# Worked problems: a helical minibinder against a DUF2383 domain

The target is a DUF2383 domain-containing protein from Bacteria, from a family whose name marks it as a domain of unknown function. No laboratory measurement stands behind anything here: the structures are modelled, and every statement about binding is a computed prediction.

Target: MKYEKIISDKLNELLIKNYDAEKGYINAMKEVDNANVKKFFKKRAEERSRFARQLRTEILTYGELPEDSGSIKGTLHRNWMTLKSTFSTNSEETILNEALRGEKASLEEYNELLSNNNFPSRLIEMLREQRNAIEAAINSVKIYEEVVS

Starting binder: DDILFELFLEFQDLQEKYGADSGNSKEFKSEFKAVLKELKKAIKSKKNKKAIEKLKNKARALLRRYAAANSS

The site is built mostly from target helices. One stretch, N36 to E47, offers N36, the aromatic F40, the positive charge of K43 and the negative charge of E47. The other runs from N132 to S149, mixing small or polar residues (A136, N139, S140) with greasy ones (I143, Y144, V147) and two acids, E135 and E146.

The binder has 72 residues. Its helix 1 lays F5, F8 and Q15 along the site, while D13 and E16 form salt bridges with K43. A loop holds A20 and D21. Helix 2 adds K33, L36, K37 and K40 near the target's far end. Each candidate below changes the working design, meaning the best so far, and replaces it only if it is predicted to do better.

## K to A at position 40

K40 sits on binder helix 2. Its side chain hydrogen-bonds to the target's backbone at V147 and V148 and rests against both residues. Tell me whether the K40A candidate is predicted to gain or lose affinity for the target.

Prediction: it loses affinity, and the working design stays as it is. A40 only grazes V147, and binder residue D2 also loses its hydrogen bond to N36. The likely reason is that alanine is too short and has no polar group to replace what lysine's side chain does.

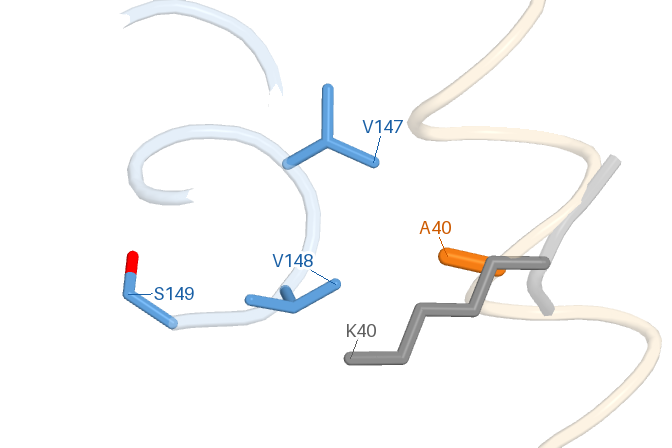
K40A in close-up, with the old side chain gray, the new one orange and target residues V147, V148 and S149 blue. These views use one predicted model apiece and draw its polar contacts as dashes; the description keeps to bonds found in a majority of the models.

## F to G at position 8

F8, on helix 1, lies against I143, Y144 and V147 of the target. Does F8G improve predicted binding, or is it a liability?

Prediction: it's a liability, and the change is dropped. The model gives no reliable placement for this candidate, so its new contacts can't be read. Glycine has no side chain, which probably leaves the greasy patch uncovered.

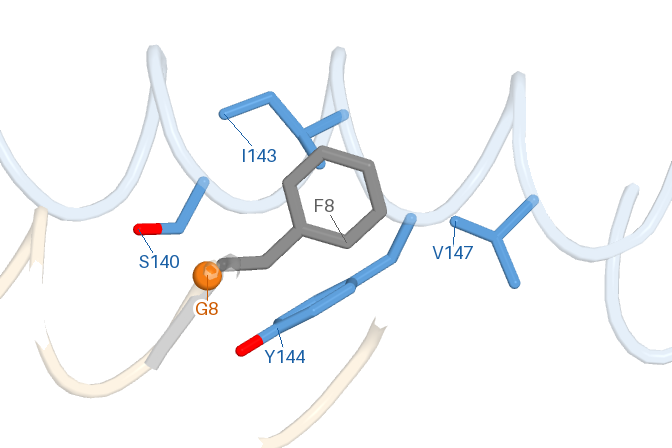
F8G in close-up, with target residues S140, I143, Y144 and V147.

## F to H at position 5, F to Y at 11, A to V at 20, D to R at 21

Four changes arrive together. On helix 1, F5 packs against N36, F40 and Y144, and F11 against I143. In the loop, A20 touches E135 and its backbone hydrogen-bonds to N132, while D21 sits near E135, a like charge. Is this candidate worth synthesizing if my goal is tighter binding?

Prediction: no, it probably binds worse. The working design is kept. The modelled pose is too uncertain to show what the new residues touch. Histidine is more polar than phenylalanine and may suit the F40 and Y144 surface less well, but nothing here separates the four changes.

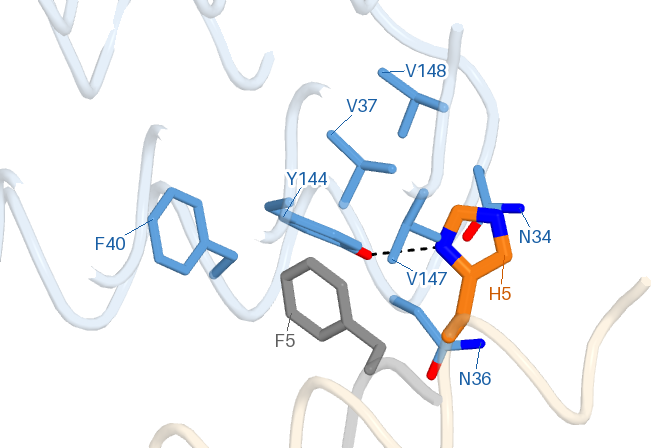
F5H in close-up, with target residues N34, N36, V37, F40, Y144, V147 and V148.

## F to L at position 5

The same helix 1 position, now changed alone: F5 still packs against N36, F40 and Y144. Say what F5L is predicted to do to the interaction with the target.

Prediction: it loosens the interaction by a large margin, so F5 remains. Again there is no dependable pose from which to read contacts. Leucine is greasy but smaller than phenylalanine, so it may simply fill too little of this pocket.

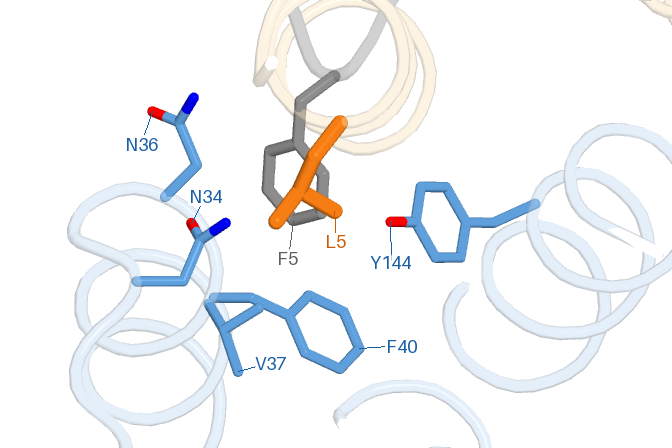
F5L in close-up, with target residues N34, N36, V37, F40 and Y144.

## L to V at position 9, A to H at position 20

L9, on helix 1, packs against K39. A20, in the loop, touches E135, and its backbone hydrogen-bonds to N132. Tell me whether the candidate with both changes is predicted to gain or lose affinity.

Prediction: it loses a great deal of affinity, and neither change is carried forward. The model doesn't settle on a believable pose. Valine is shorter than leucine and histidine far bulkier than alanine, so either change could disturb the fit; the pair can't say which does.

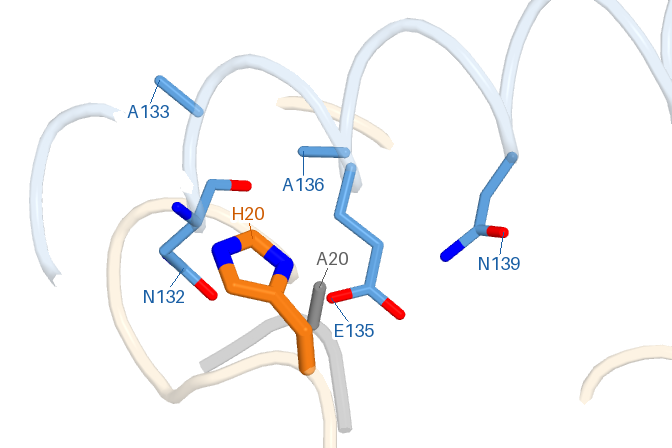
A20H in close-up, the variant laid onto the earlier design's pose, with target residues N132, A133, E135, A136 and N139.

## L to Y at position 36

L36 is on helix 2, where it packs against V147. Does L36Y improve predicted binding, or is it a liability?

Prediction: it's a serious liability, and L36 stays. With no trustworthy pose, the new contacts remain unknown. Tyrosine is larger and carries a polar hydroxyl, which probably makes it a poor replacement for a compact, greasy residue beside valine.

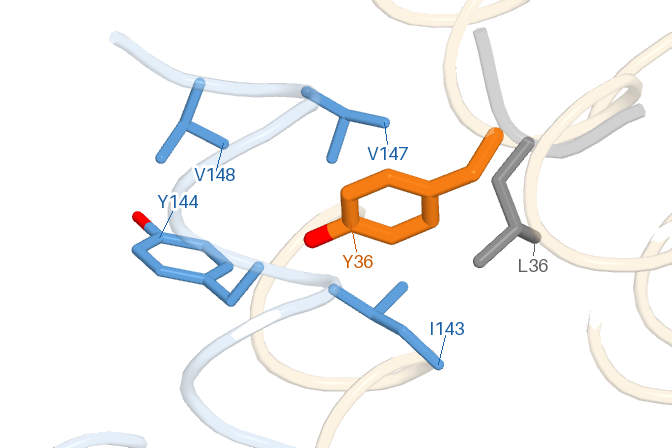
L36Y in close-up, with target residues I143, Y144, V147 and V148.

## K to T at position 33

K33, on helix 2, packs against I143 and E146 and forms a salt bridge with E146. Is the K33T candidate worth synthesizing if my goal is tighter binding?

Prediction: yes, likely worth it, and T33 joins the working design. T33 still rests against E146, but the salt bridge and the I143 contact are gone, and K40 no longer packs against V148. These losses don't explain the gain. One possibility is that a smaller, uncharged side chain is simply easier to accommodate here.

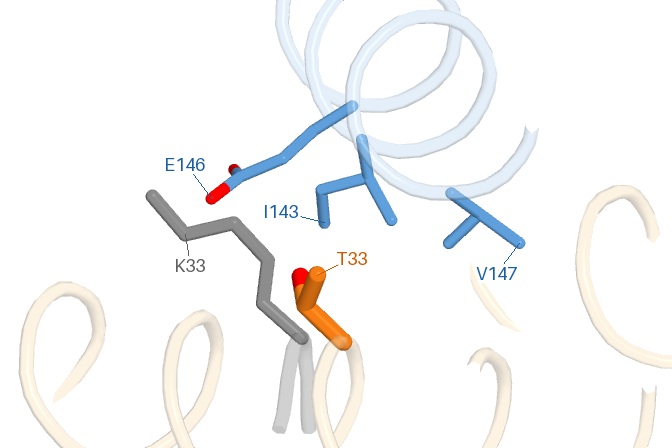
K33T in close-up, with target residues I143, E146 and V147.

## D to K at position 21

D21, in the loop, sits near E135 of the target, so two negative charges face each other. Say what D21K is predicted to do to the interaction.

Prediction: it loosens the interaction badly, and D21 is retained. On paper, swapping in a positive charge should help, yet K21 makes no lasting contact with the target. A20 loses its touch on A136, while L4, F5 and L9 pick up contacts with V147, V37 and F40. The contacts don't account for so large a drop.

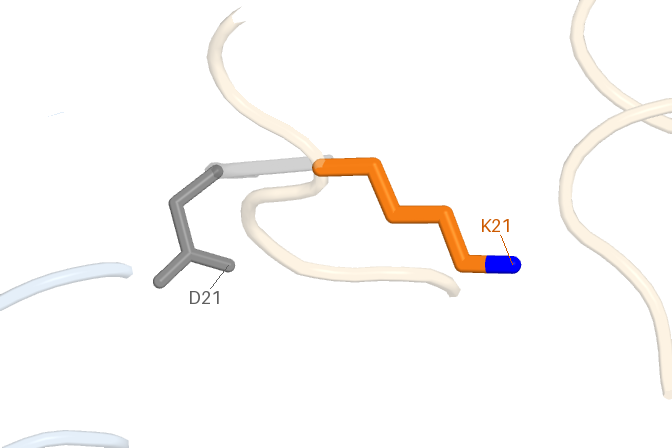
D21K in close-up, the old binder laid onto the new pose, with no target residue close enough to be drawn.

## D to S at position 1

D1 is at the very start of the chain, before helix 1, and has no steady contact with the target. Tell me whether the D1S candidate is predicted to gain or lose affinity.

Prediction: neither; affinity is essentially unchanged, and the working design keeps D1. S1 brushes N36 and little more. A residue that does so little at the interface probably has little to lose.

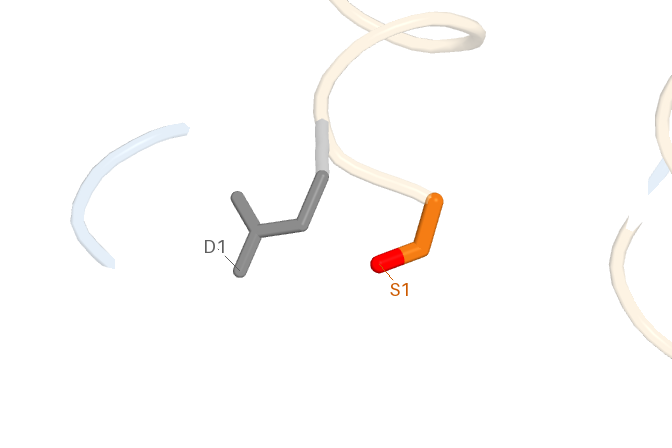
D1S in close-up, the old binder laid onto the new pose, with no target residue close enough to be drawn.

## L to V at position 36

Back on helix 2, L36 packs against V147. Does L36V improve predicted binding, or is it a liability?

Prediction: it's a liability, and L36 stays. V36 still packs against V147, and K40 even regains contact with V148, so the contact list alone doesn't show the cost. Valine is a little smaller than leucine and may fill the space less completely.

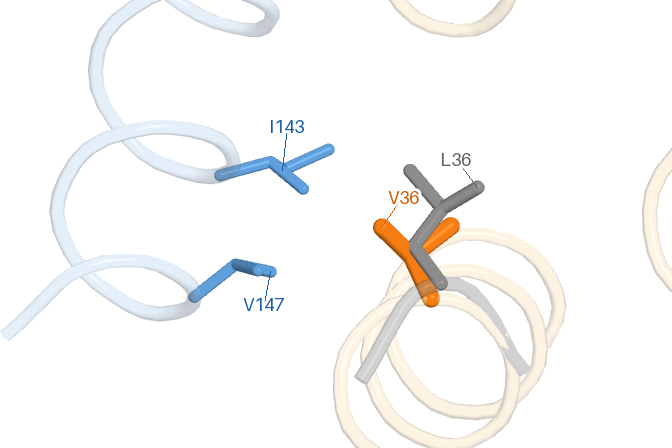
L36V in close-up, with target residues I143 and V147.

## L to M at position 9

In the working design, L9 on helix 1 only skims F40 and K43 of the target. Is the L9M candidate worth synthesizing if my goal is tighter binding?

Prediction: yes, likely worth it, and M9 is carried forward. M9 now packs properly against K43. Methionine is longer and more flexible than leucine, which probably lets it lie along the lysine's chain.

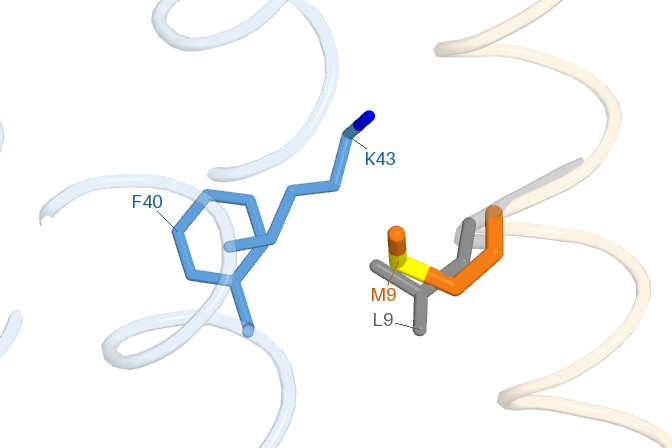
L9M in close-up, with target residues F40 and K43.

## Q to F at position 15

Q15, on helix 1, packs against A136 and N139 and hydrogen-bonds to N139, while its backbone hydrogen-bonds to N132. Say what Q15F is predicted to do to the interaction.

Prediction: it loosens the interaction, so Q15 stays for now. F15 keeps the packing on A136 and N139 but loses the hydrogen bonds. A20 also gives up its backbone bond to N132 and its contact with A136, though Q12 gains S140 and E16 gains A136. In this setting, the added aromatic surface probably doesn't repay the lost polar contacts.

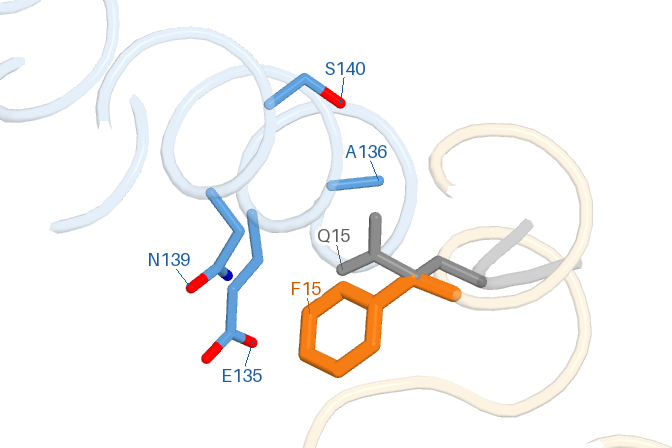
Q15F in close-up, with target residues E135, A136, N139 and S140.

## Q to A at position 12, K to R at position 40

Q12, on helix 1, packs against K43 and A136. K40, on helix 2, packs against V147, and its side chain hydrogen-bonds to the backbone of V147 and V148. Tell me whether the candidate with both changes is predicted to gain or lose affinity.

Prediction: it loses a great deal of affinity, and both changes are dropped. R40 still packs against V147 and V148 and holds the V148 backbone. A12 merely grazes A136 and S140, and Q15 loses its hydrogen bonds to N132 and N139. The smaller alanine is a plausible weak point, but the pair doesn't prove it.

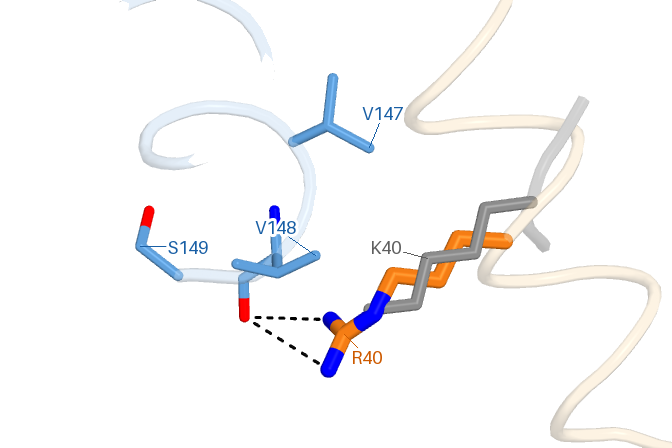
K40R in close-up, with target residues V147, V148 and S149.

## F to M at position 8, A to V at position 20

F8, on helix 1, packs against I143, Y144 and V147. A20, in the loop, touches E135 and A136, with its backbone bonded to N132. Does this pair improve predicted binding, or is it a liability?

Prediction: it improves binding, and M8 and V20 enter the working design together. M8 packs against S140 and Y144 instead, while V20 keeps all of A20's contacts. L4 gains V147 and F5 gains V37. Flexible methionine may let its neighbors settle better, but credit can't be divided between the two changes.

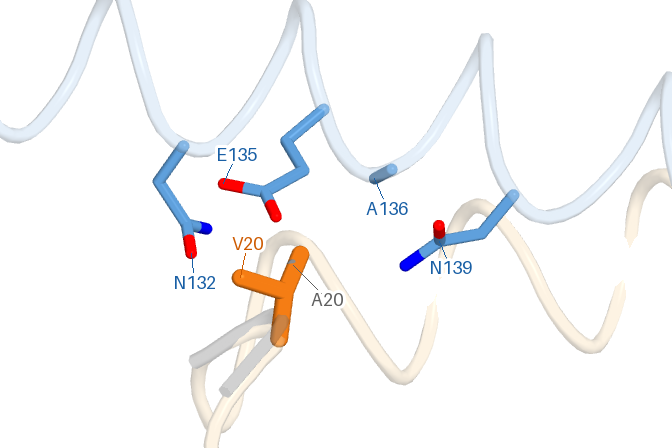
A20V in close-up, with target residues N132, E135, A136 and N139.

## F to M at position 5

F5, on helix 1, now packs against N36, V37, F40 and Y144. Is the F5M candidate worth synthesizing if my goal is tighter binding?

Prediction: probably not; binding looks unchanged, and F5 stays. M5 keeps N36, F40 and Y144 but drops V37. Elsewhere, M8 gains I143 and Q12 a hydrogen bond to S140, while E16 loses its salt bridge with K43, and Q12 and F32 lose their packing on K43 and I143. Methionine is long and greasy enough, it seems, to stand in for phenylalanine here.

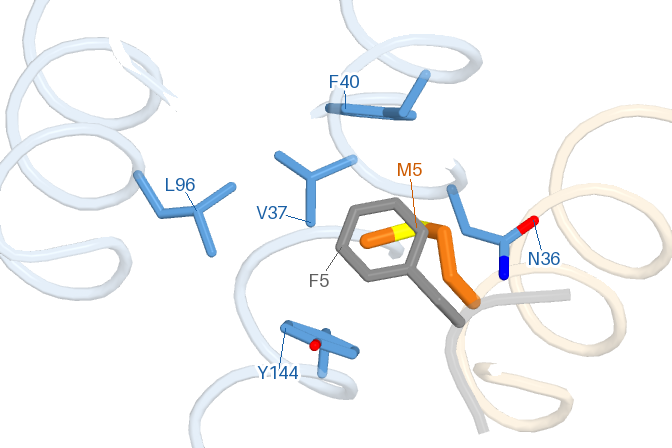
F5M in close-up, with target residues N36, V37, F40, L96 and Y144.

## D to S at position 1, F to S at 11, Q to F at 15, K to R at 40

D1 grazes Y144. On helix 1, F11 packs against I143, and Q15 packs against A136, hydrogen-bonds to N139 and S140, and has its backbone bonded to N132. On helix 2, K40 packs against V147 and V148 and hydrogen-bonds to their backbone. Say what these four changes are predicted to do to the interaction.

Prediction: they tighten the interaction, and all four are carried forward. F15 packs against A136, N139 and I143. R40 keeps its packing and bonds to the backbone of V148 and S149. S1 and S11 make only light contact. F5 gains E92, though V20 loses its backbone bond to N132. F15 may take over the greasy I143 contact that F11 gives up, but the gain belongs to the set.

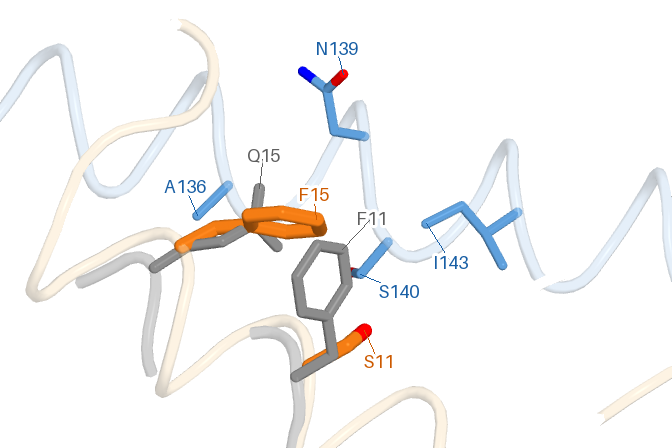
Q15F and F11S in close-up, with target residues A136, N139, S140 and I143.

## D to L at position 13, F to M at 15, E to A at 16, K to E at 37

On helix 1, D13 and E16 each form a salt bridge with K43; E16 also packs against A133 and A136, despite lying near the like-charged E47. F15 packs against A136, N139 and I143. On helix 2, K37 packs against E146 and V147 and forms a salt bridge with E146. Tell me whether this candidate is predicted to gain or lose affinity.

Prediction: it loses a great deal of affinity, and all four changes are dropped. L13 has no steady contact, A16 only skims A133 and A136, M15 loses I143, and E37 barely reaches V147. The set removes three salt bridges, a likely cause of the drop, though no single change can be blamed.

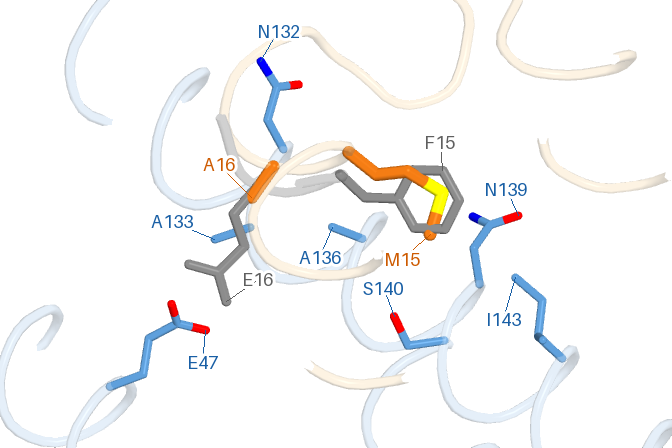
E16A and F15M in close-up, with target residues E47, N132, A133, A136, N139, S140 and I143.

## F to I at position 15

F15, on helix 1, packs against A136, N139 and I143. Does F15I improve predicted binding, or is it a liability?

Prediction: it's a liability, and F15 stays. I15 keeps only A136. Q12 gains a hydrogen bond to S140, but E16 loses its salt bridge with K43 and F32 its contact with I143. Isoleucine is smaller than phenylalanine and probably can't cover the same stretch of target.

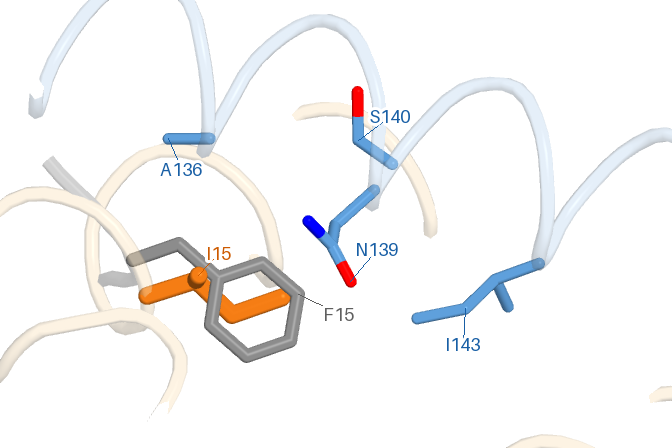
F15I in close-up, with target residues A136, N139, S140 and I143.

## The design that stands at the end

The best design is the one carrying S1, M8, M9, S11, F15, V20, T33 and R40. It is predicted to bind far better than the starting binder, and its modelled interface is a confident one.

Final binder: SDILFELMMESQDLFEKYGVDSGNSKEFKSEFTAVLKELRKAIKSKKNKKAIEKLKNKARALLRRYAAANSS

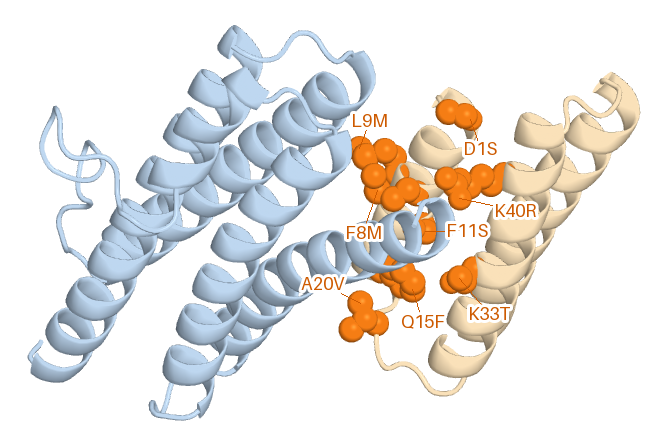
The whole final complex, with the target pale blue, the binder pale orange and the side chains that differ from the start shown as orange spheres.

## What this target wants from a binder

The predictions favor a greasy helix 1 with acids placed to meet K43. Position 5 needs a large, greasy side chain to cover N36, F40 and Y144: phenylalanine serves, methionine holds even, and leucine falls far short. Position 8 needs a real side chain, since glycine does worse; methionine is favored there, though only as tested alongside V20. Position 9 favors methionine, which packs on K43.

Position 15 depends on its surroundings. Phenylalanine replacing glutamine is predicted to hurt when tried alone, yet it belongs to a later set that helps. Once it is in place, isoleucine is worse. Positions 13 and 16 pair their acids with K43, and removing both, along with two other changes, goes with a large predicted loss.

On helix 2, position 36 favors leucine over both the smaller valine and the larger tyrosine. Position 40 needs a long side chain that can hydrogen-bond to the target's backbone near V147 to S149. Lysine does this and alanine can't; arginine does too, although it appears once in a losing pair and once in a winning set. Position 37 offers a positive charge to E146, and its reversal is tested only in a losing set. Position 33 is a caution: threonine is favored there even though it gives up a salt bridge.

The things to avoid are shrinking the side chains that cover the greasy patches and trusting charge alone. Lysine at position 21 looks suited to nearby E135, yet it is predicted to be much worse. Position 1, by contrast, seems free to vary, at least between aspartate and serine.